The target is a DUF2171 domain-containing protein from the Terrabacteria group: MFDDETPVAWQAVPRHAPVVASDGTEIGTAESILGDEAEDIFHGVAVKLSDDGKTVEIAAARIKKMTKQHIVTDLTPDDAKVLPLYRAS

The starting design is an 88-residue minibinder: SLIARMREAALRTLLNAVAFNAFNIRLMIQQGPSRGFKRRSKRYLRRMRREIRRQAAQVDSPDLQAYARDVLAAINEVLALLEKLPPD

Modelled complex:
């Protein structure tokens, strides 16, 4: 999926990049890239859902690819409906 | 059993996260790593290698065992690339 796009490290993913489900359905946009800058470890993405505008967290374990144009997940569209709400600290 | 399913889910979550972070480290090697990157990346990968081995020992799934071997191989490949970088 999006194999013509160059993968980028999590530090280079633009804000508001579209986030897509495993079938290519857009499920929302990235509000924040969640990483430990001191350790260079990617933890996940805070995503504003298209359906209801809630912000949820998608863990790194569910992210398959990041480019400058898309964040690709292994979530089904139904999985996106049950994600935990993101709490900013 | 419930415990076995929990261990399988935990290992799959770990393997997914580590595979993706190992891929990110590989990209950073190509893009010009920051100060301290070699040391931090080696520490992370070695710690995750130990944890994967520990969790895989508690899981009987052949598919997860194969996946764990693939991720461990990827870790070792990235560690080898890191060794070629100049010292931090």
């Amino acid at each position: 999926m999006f194999d013509d796009e160059t993968p980028v490290a999590w530090q280079a993913v633009p804000r508001h990049a579209p986030v897509v489900a495993s079938d290519g359905t857009e499920i929302g946009t990235a509000e924040s890239i969640l990483g430990d800058e001191a350790e260079d470890i990617f933890h996940g993405v805070a995503v504003k859902l298209s359906d209801d505008g809630k912000t949820v967290e998608i863990a790194a374990a569910r992210i398959k690819k990041m480019t400058k144009q898309h964040i690709v997940t292994d979530l089904t569209p139904d999985d996106a409906k049950v994600l935990p709400l993101y709490r900013a600290s | 059993s419930l415990i076995a399913r929990m261990r399988e889910a935990a290992l799959r979550t770990l393997l997914n996260a580590v595979a993706f972070n190992a891929f990110n480290i590989r990209l950073m090697i190509q893009q010009g790593p920051s100060r301290g990157f070699k040391r931090r990346s080696k520490r992370y990968l070695r710690r995750m290698r130990r944890e994967i081995r520990r969790q895989a020992a508690q899981v009987d799934s052949p598919d997860l065992q194969a996946y764990a071997r693939d991720v461990l191989a990827a870790i070792n490949e990235v560690l080898a690339l890191l060794e070629k970088l100049p010292p931090d």

The binder's first helix lies across target residues P7 to W10, F42, and a patch running from A61 to M66. Its second helix meets target I41 and the acidic pair E39 and D40. Nothing here is measured in a lab: both the structures and the effect of each mutation are computed predictions. Each variant is compared with the parent sequence, meaning the best design so far.

## L27K

Would you expect L27K to destabilise the complex? Yes, it is predicted to be much less stable. In the binder's first helix, L27 rests against target P7, V8 and A9. With lysine, no reliable bound structure emerges, plausibly because this nonpolar stretch offers nothing to offset a buried charge.

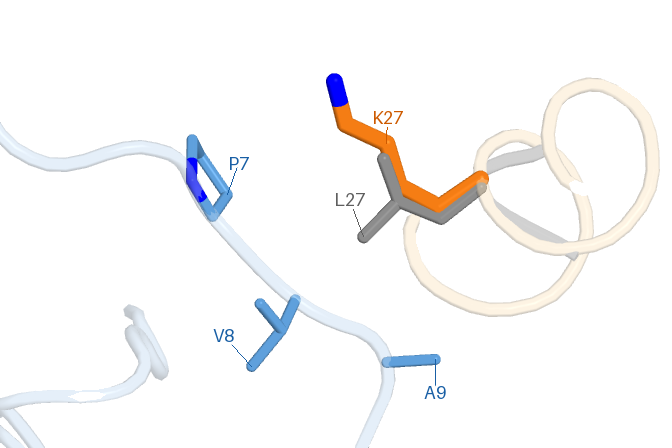
L27K laid onto the parent's pose near target P7, V8 and A9, with the old side chain gray, the new one orange and target residues blue. Each close-up shows one of several predicted models, with close polar atoms joined by dashes; the description keeps to bonds found in a majority of the models.

## R40M

How would R40M change the binder's engagement with the target? It weakens the predicted engagement. From the second helix, binder R40 hydrogen-bonds to the backbone of target A38, touches E39 and forms a salt bridge with D40. Methionine can supply neither polar interaction, which may be why the binder's placement becomes uncertain.

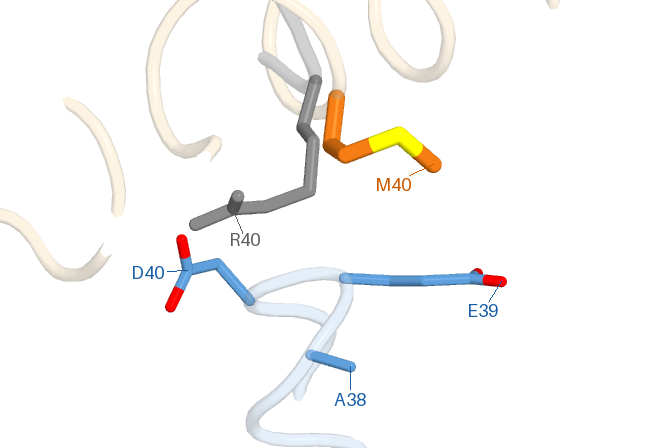
R40M beside target A38, E39 and D40.

## L27F

Does L27F make this a weaker binder? Yes, a far weaker one in the prediction, with no dependable binding position. Phenylalanine is hydrophobic like leucine, so greasiness alone seems insufficient against target P7, V8 and A9. Its broad, rigid ring may not fit there.

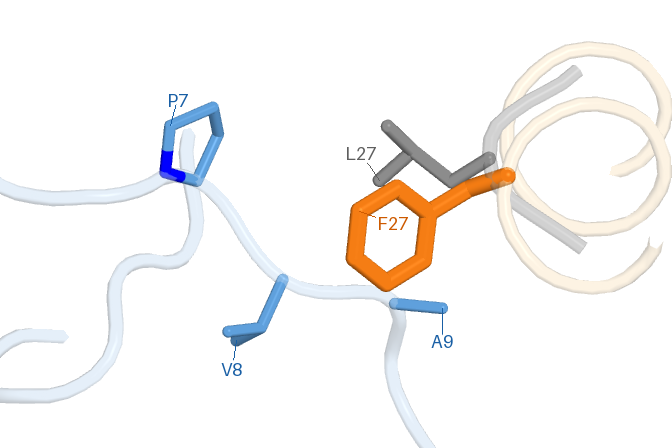
L27F beside target P7, V8 and A9.

## R43K

How does R43K alter the interaction with the target? The computed interaction is about the same, and the parent sequence stays. Binder R43, in the second helix, forms a salt bridge with target E39, while lysine finds no lasting partner. That bridge appears dispensable, at least when the positive charge remains.

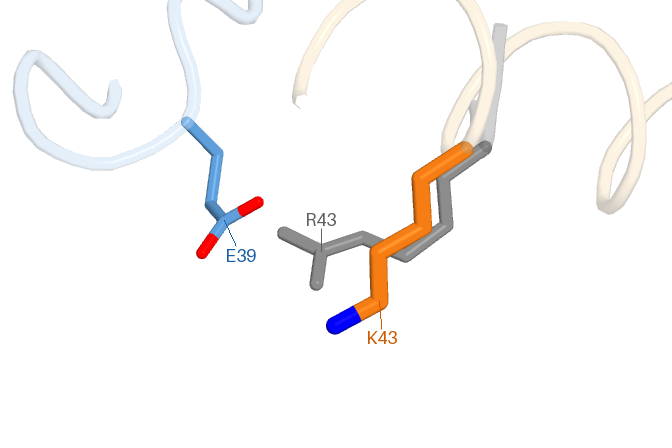
R43K beside target E39.

## S34Y

Where does S34Y stand relative to the parent sequence? Behind it in predicted binding. S34 sits in a binder loop and only grazes target D40, and with tyrosine the complex is no longer modelled with confidence. The ring may crowd the loop, but so faint a contact explains little.

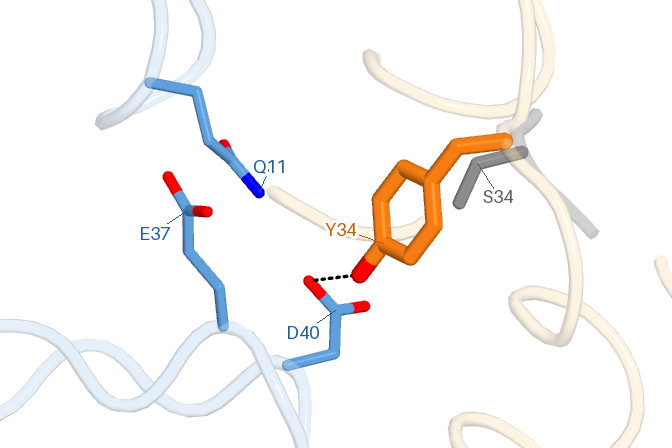
S34Y with target Q11, E37 and D40.

## F37L

Would you expect F37L to destabilise the complex? No, the complex is likely stabilised, and F37L joins the parent sequence. Phenylalanine in this binder loop hardly reaches target D40, whereas leucine settles against it. Binder M28 also shifts from target A9 to D40. The smaller side chain may let this region sit closer to the target.

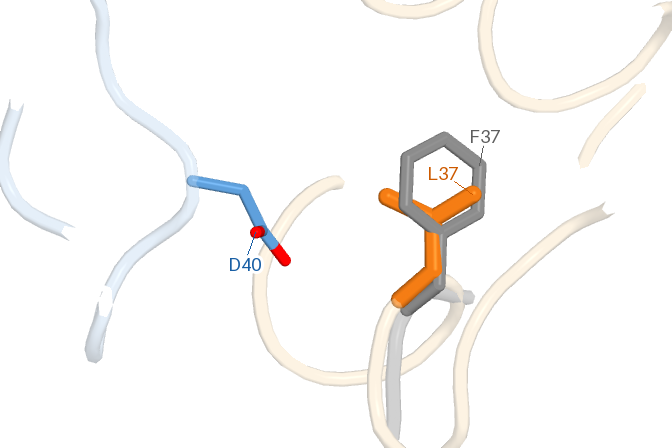
F37L beside target D40.

## A17V

How would A17V change engagement with the target? Modelled engagement weakens, and the binder's position becomes unclear. A17, in the binder's first helix, lies against target A61. Valine adds bulk at that close contact and is less comfortable in a helix, and either could account for the loss.

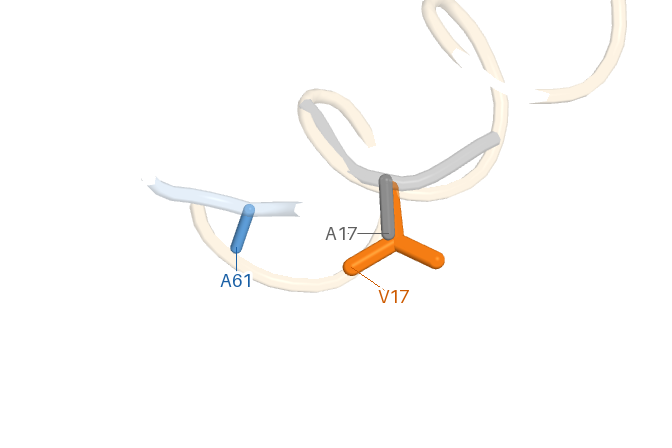
A17V beside target A61.

## F20D

Does F20D weaken binding? Yes, predicted binding falls sharply, and no convincing complex forms. Binder F20 reaches from the first helix to target F42, I63, K64, K65 and M66. Aspartate probably leaves much of that surface uncovered while placing a charge among hydrophobic groups.

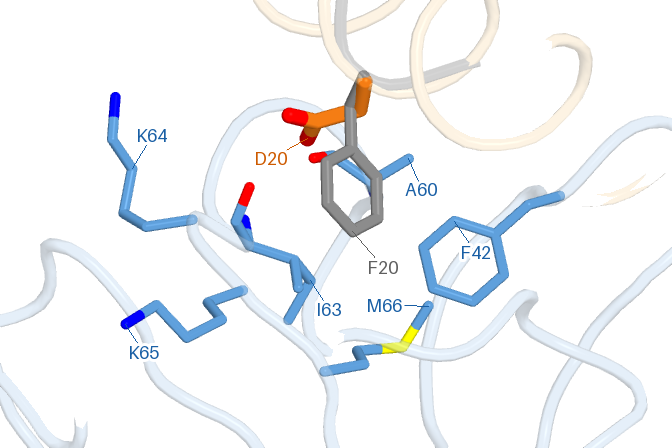
F20D laid onto the parent's pose, with target F42, A60 and I63 to M66.

## Q31L

What does Q31L do to the interaction? It greatly diminishes the computed interaction, leaving the bound arrangement in doubt. Binder Q31, in the first helix, only brushes target P7, V8 and A9, so its contacts do not explain a loss this large. One possibility is that its polar amide suits the nearby target backbone better than leucine does.

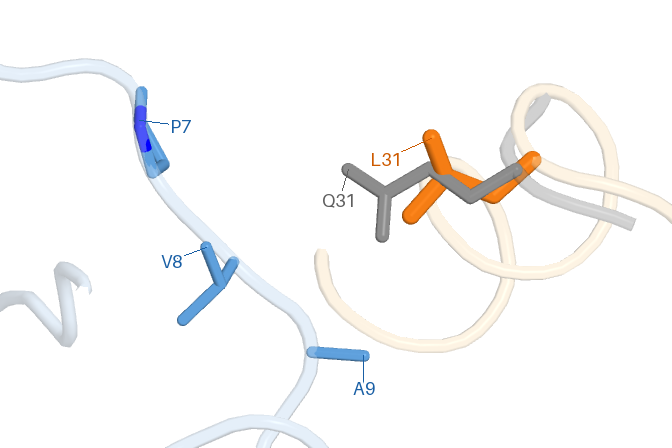
Q31L beside target P7, V8 and A9.

## L27F with L37 in place

Where does L27F stand now that the parent sequence carries F37L? Far behind in predicted binding, again without a trustworthy placement. Binder L27 still lies on target P7, V8 and A9 in this parent, and the loop mutation apparently does nothing to accommodate a ring there.

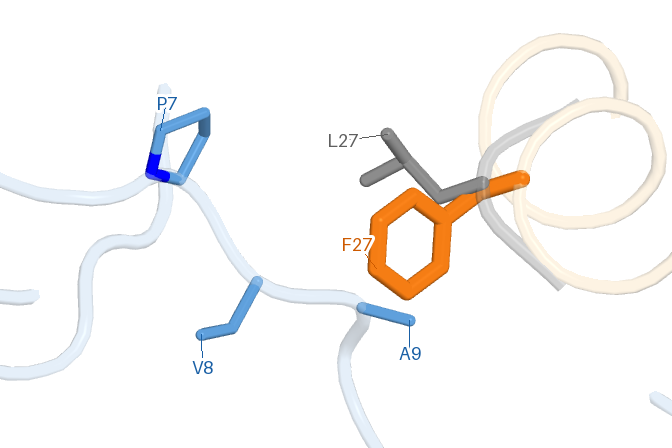
L27F in the binder carrying L37, beside target P7, V8 and A9.

## N24Q

Would you expect N24Q to destabilise the complex? No, it is predicted to be much more stable, and the mutation is kept. In the first helix, binder N24 touches target W10 and hydrogen-bonds to its backbone. Glutamine preserves both interactions, adds a hydrogen bond to the V8 backbone and leans on A9. One extra methylene seems to bring the same amide within reach of more partners.

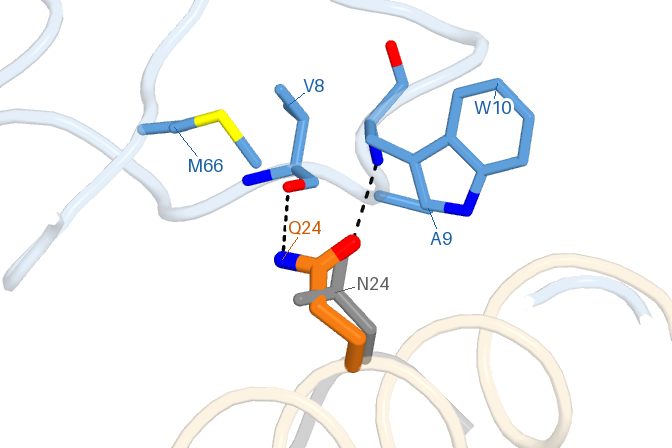
N24Q with target V8, A9, W10 and M66.

## L37K

How would L37K change engagement with the target? Predicted engagement weakens. Lysine keeps the binder loop's contact with target D40 and even adds a salt bridge, but binder M28 loses its own contact with D40. An ion pair competing with water may be worth less than the packing that leucine supports.

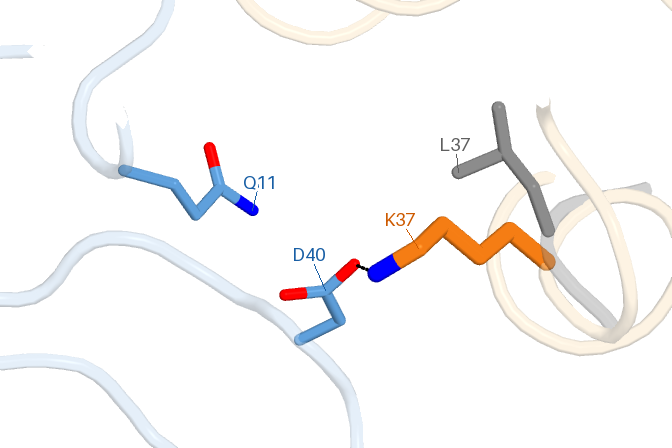
L37K with target Q11 and D40.

## S41R

Does S41R make this a weaker binder? No, it is predicted to be a stronger one, and R41 enters the parent sequence. Serine at this second-helix position has no consistent target contact, while arginine reaches target D40 to form a salt bridge.

Elsewhere, binder Q31 gains a hydrogen bond to the backbone of target A9. Binder R40 gives up its bridge to D40, and binder N16 loses its hydrogen bond to the target A61 backbone. The benefit probably reflects this whole rearrangement.

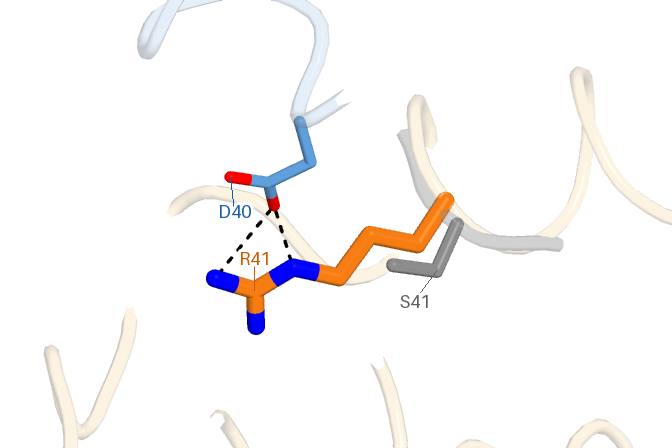
S41R beside target D40.

## L27M

How does L27M alter the interaction? The modelled interaction is diminished. Methionine touches target P7, V8 and A9 just as leucine does, but binder Q31 loses its hydrogen bonds to the P7 and A9 backbone. Taken with lysine and phenylalanine, this suggests that leucine's compact, branched shape seats this part of the helix.

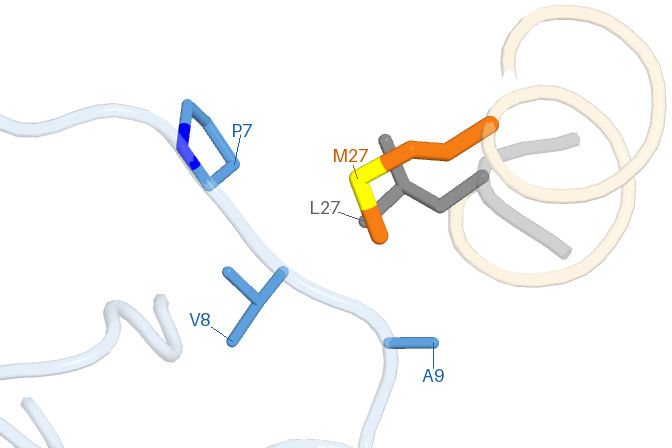
L27M beside target P7, V8 and A9.

## F20Y

Where does F20Y stand relative to the parent sequence? Roughly level in predicted binding, so binder F20 stays. Tyrosine keeps the contacts with target F42, I63, K64 and M66, touches K65 and hydrogen-bonds to the M66 backbone. The ring seems to do the main work, and the new bond may only repay the cost of taking a hydroxyl out of water.

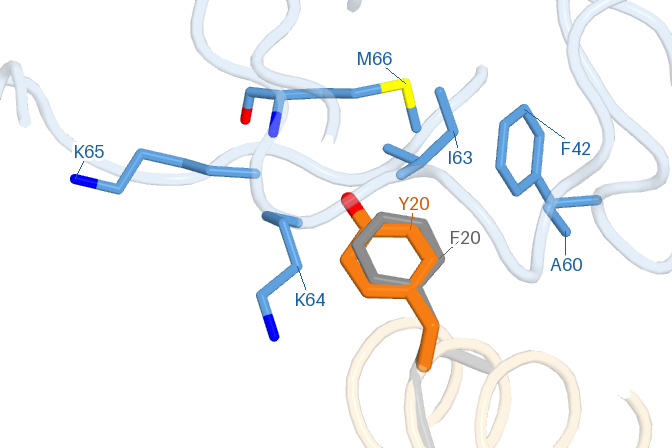
F20Y with target F42, A60 and I63 to M66.

## N21M

Would you expect N21M to destabilise the complex? Yes, the predicted loss is large. Binder N21, in the first helix, touches target F42 and hydrogen-bonds to its backbone. Methionine retains the contact without the bond, probably leaving a polar group on the target strand without a partner.

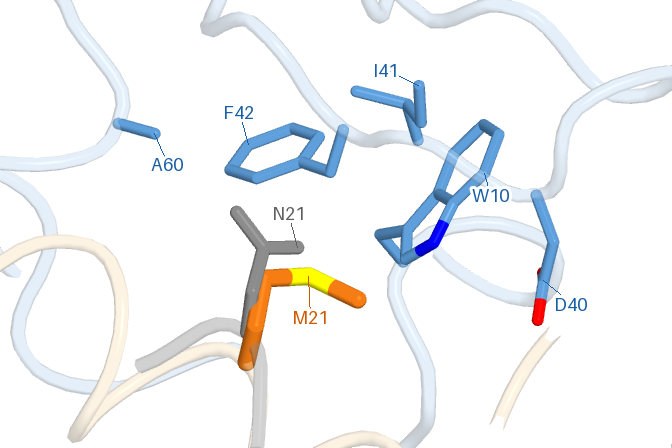
N21M with target W10, D40, I41, F42 and A60.

## Q24W

How would Q24W change engagement with the target? Computed engagement is far weaker, with no settled binding position. Binder Q24 bonds to the backbone of target V8 and W10 while touching A9 and W10. Tryptophan is probably too bulky, and it cannot both donate and accept hydrogen bonds as the amides of asparagine and glutamine do.

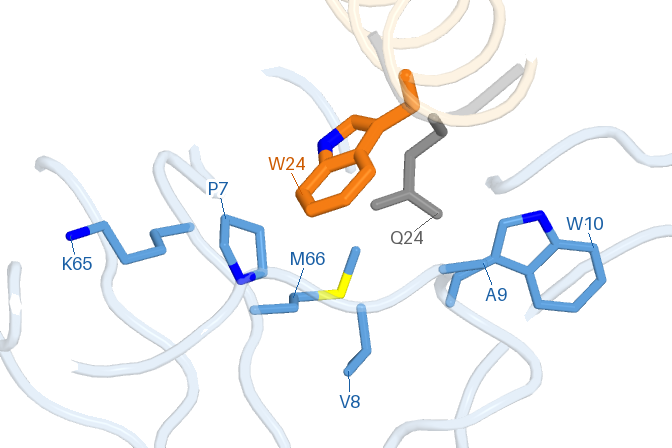
Q24W with target P7 to W10, K65 and M66.

## I25V

Does I25V weaken binding? Yes, predicted binding is much weaker, although neither residue at this first-helix position keeps a contact with the target. Binder L37 comes away from target D40. Meanwhile, binder N16 and R41 gain hydrogen bonds to the backbone of target A61 and E39 respectively, and binder R40 regains its bridge to D40.

These contacts do not readily explain the drop. Isoleucine may support the binder's own packing and so help position its loop.

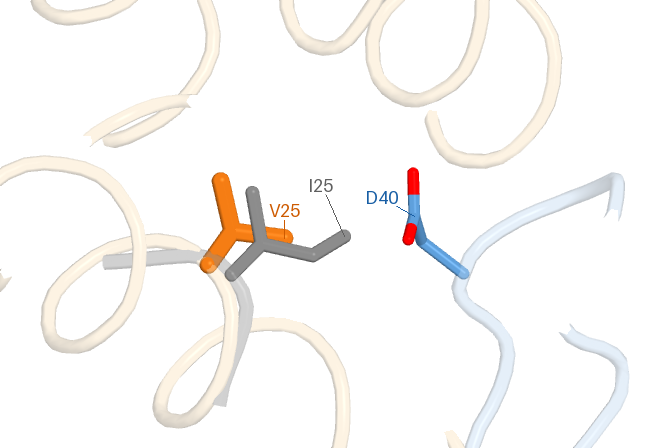
I25V with target D40.

## What this target wants

The best design carries N24Q, F37L and S41R, and is predicted to bind far better than the starting design: SLIARMREAALRTLLNAVAFNAFQIRLMIQQGPSRGLKRRRKRYLRRMRREIRRQAAQVDSPDLQAYARDVLAAINEVLALLEKLPPD

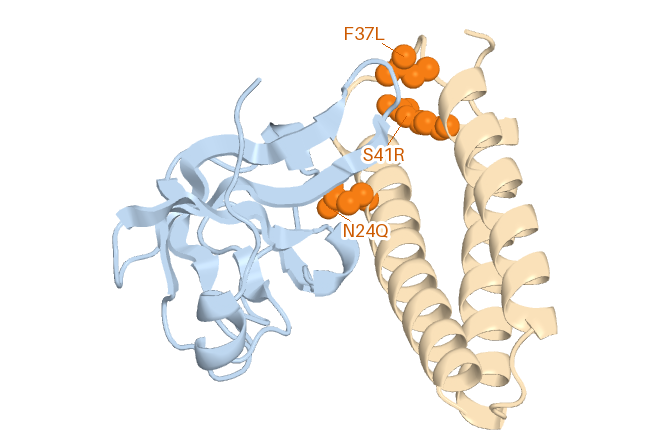
The final complex, with the target pale blue, the binder pale orange and the side chains changed by N24Q, F37L and S41R as orange spheres.

The predictions favor a first helix that presents amides to the target's backbone: asparagine at 21 for F42, glutamine at 24 for V8 and W10, and glutamine at 31 for P7 and A9. Alongside them, they favor closely fitted nonpolar groups: alanine at 17 against target A61, leucine at 27 over P7 to A9, and an aromatic ring at 20, either phenylalanine or tyrosine, against F42, I63, K64 and M66.

Around target E39 and D40, the preferred binder residues are leucine at 37 and arginines at 40 and 41, while 43 accepts arginine or lysine. Binder I25 and S34 are worth keeping despite having little direct contact.

The predictions argue against aspartate at 20, lysine, phenylalanine or methionine at 27, extra bulk at 17, and hydrophobic replacements for the amides at 21, 24 and 31. They also caution against judging a mutation by one new hydrogen bond or salt bridge, since it can come with lost packing nearby.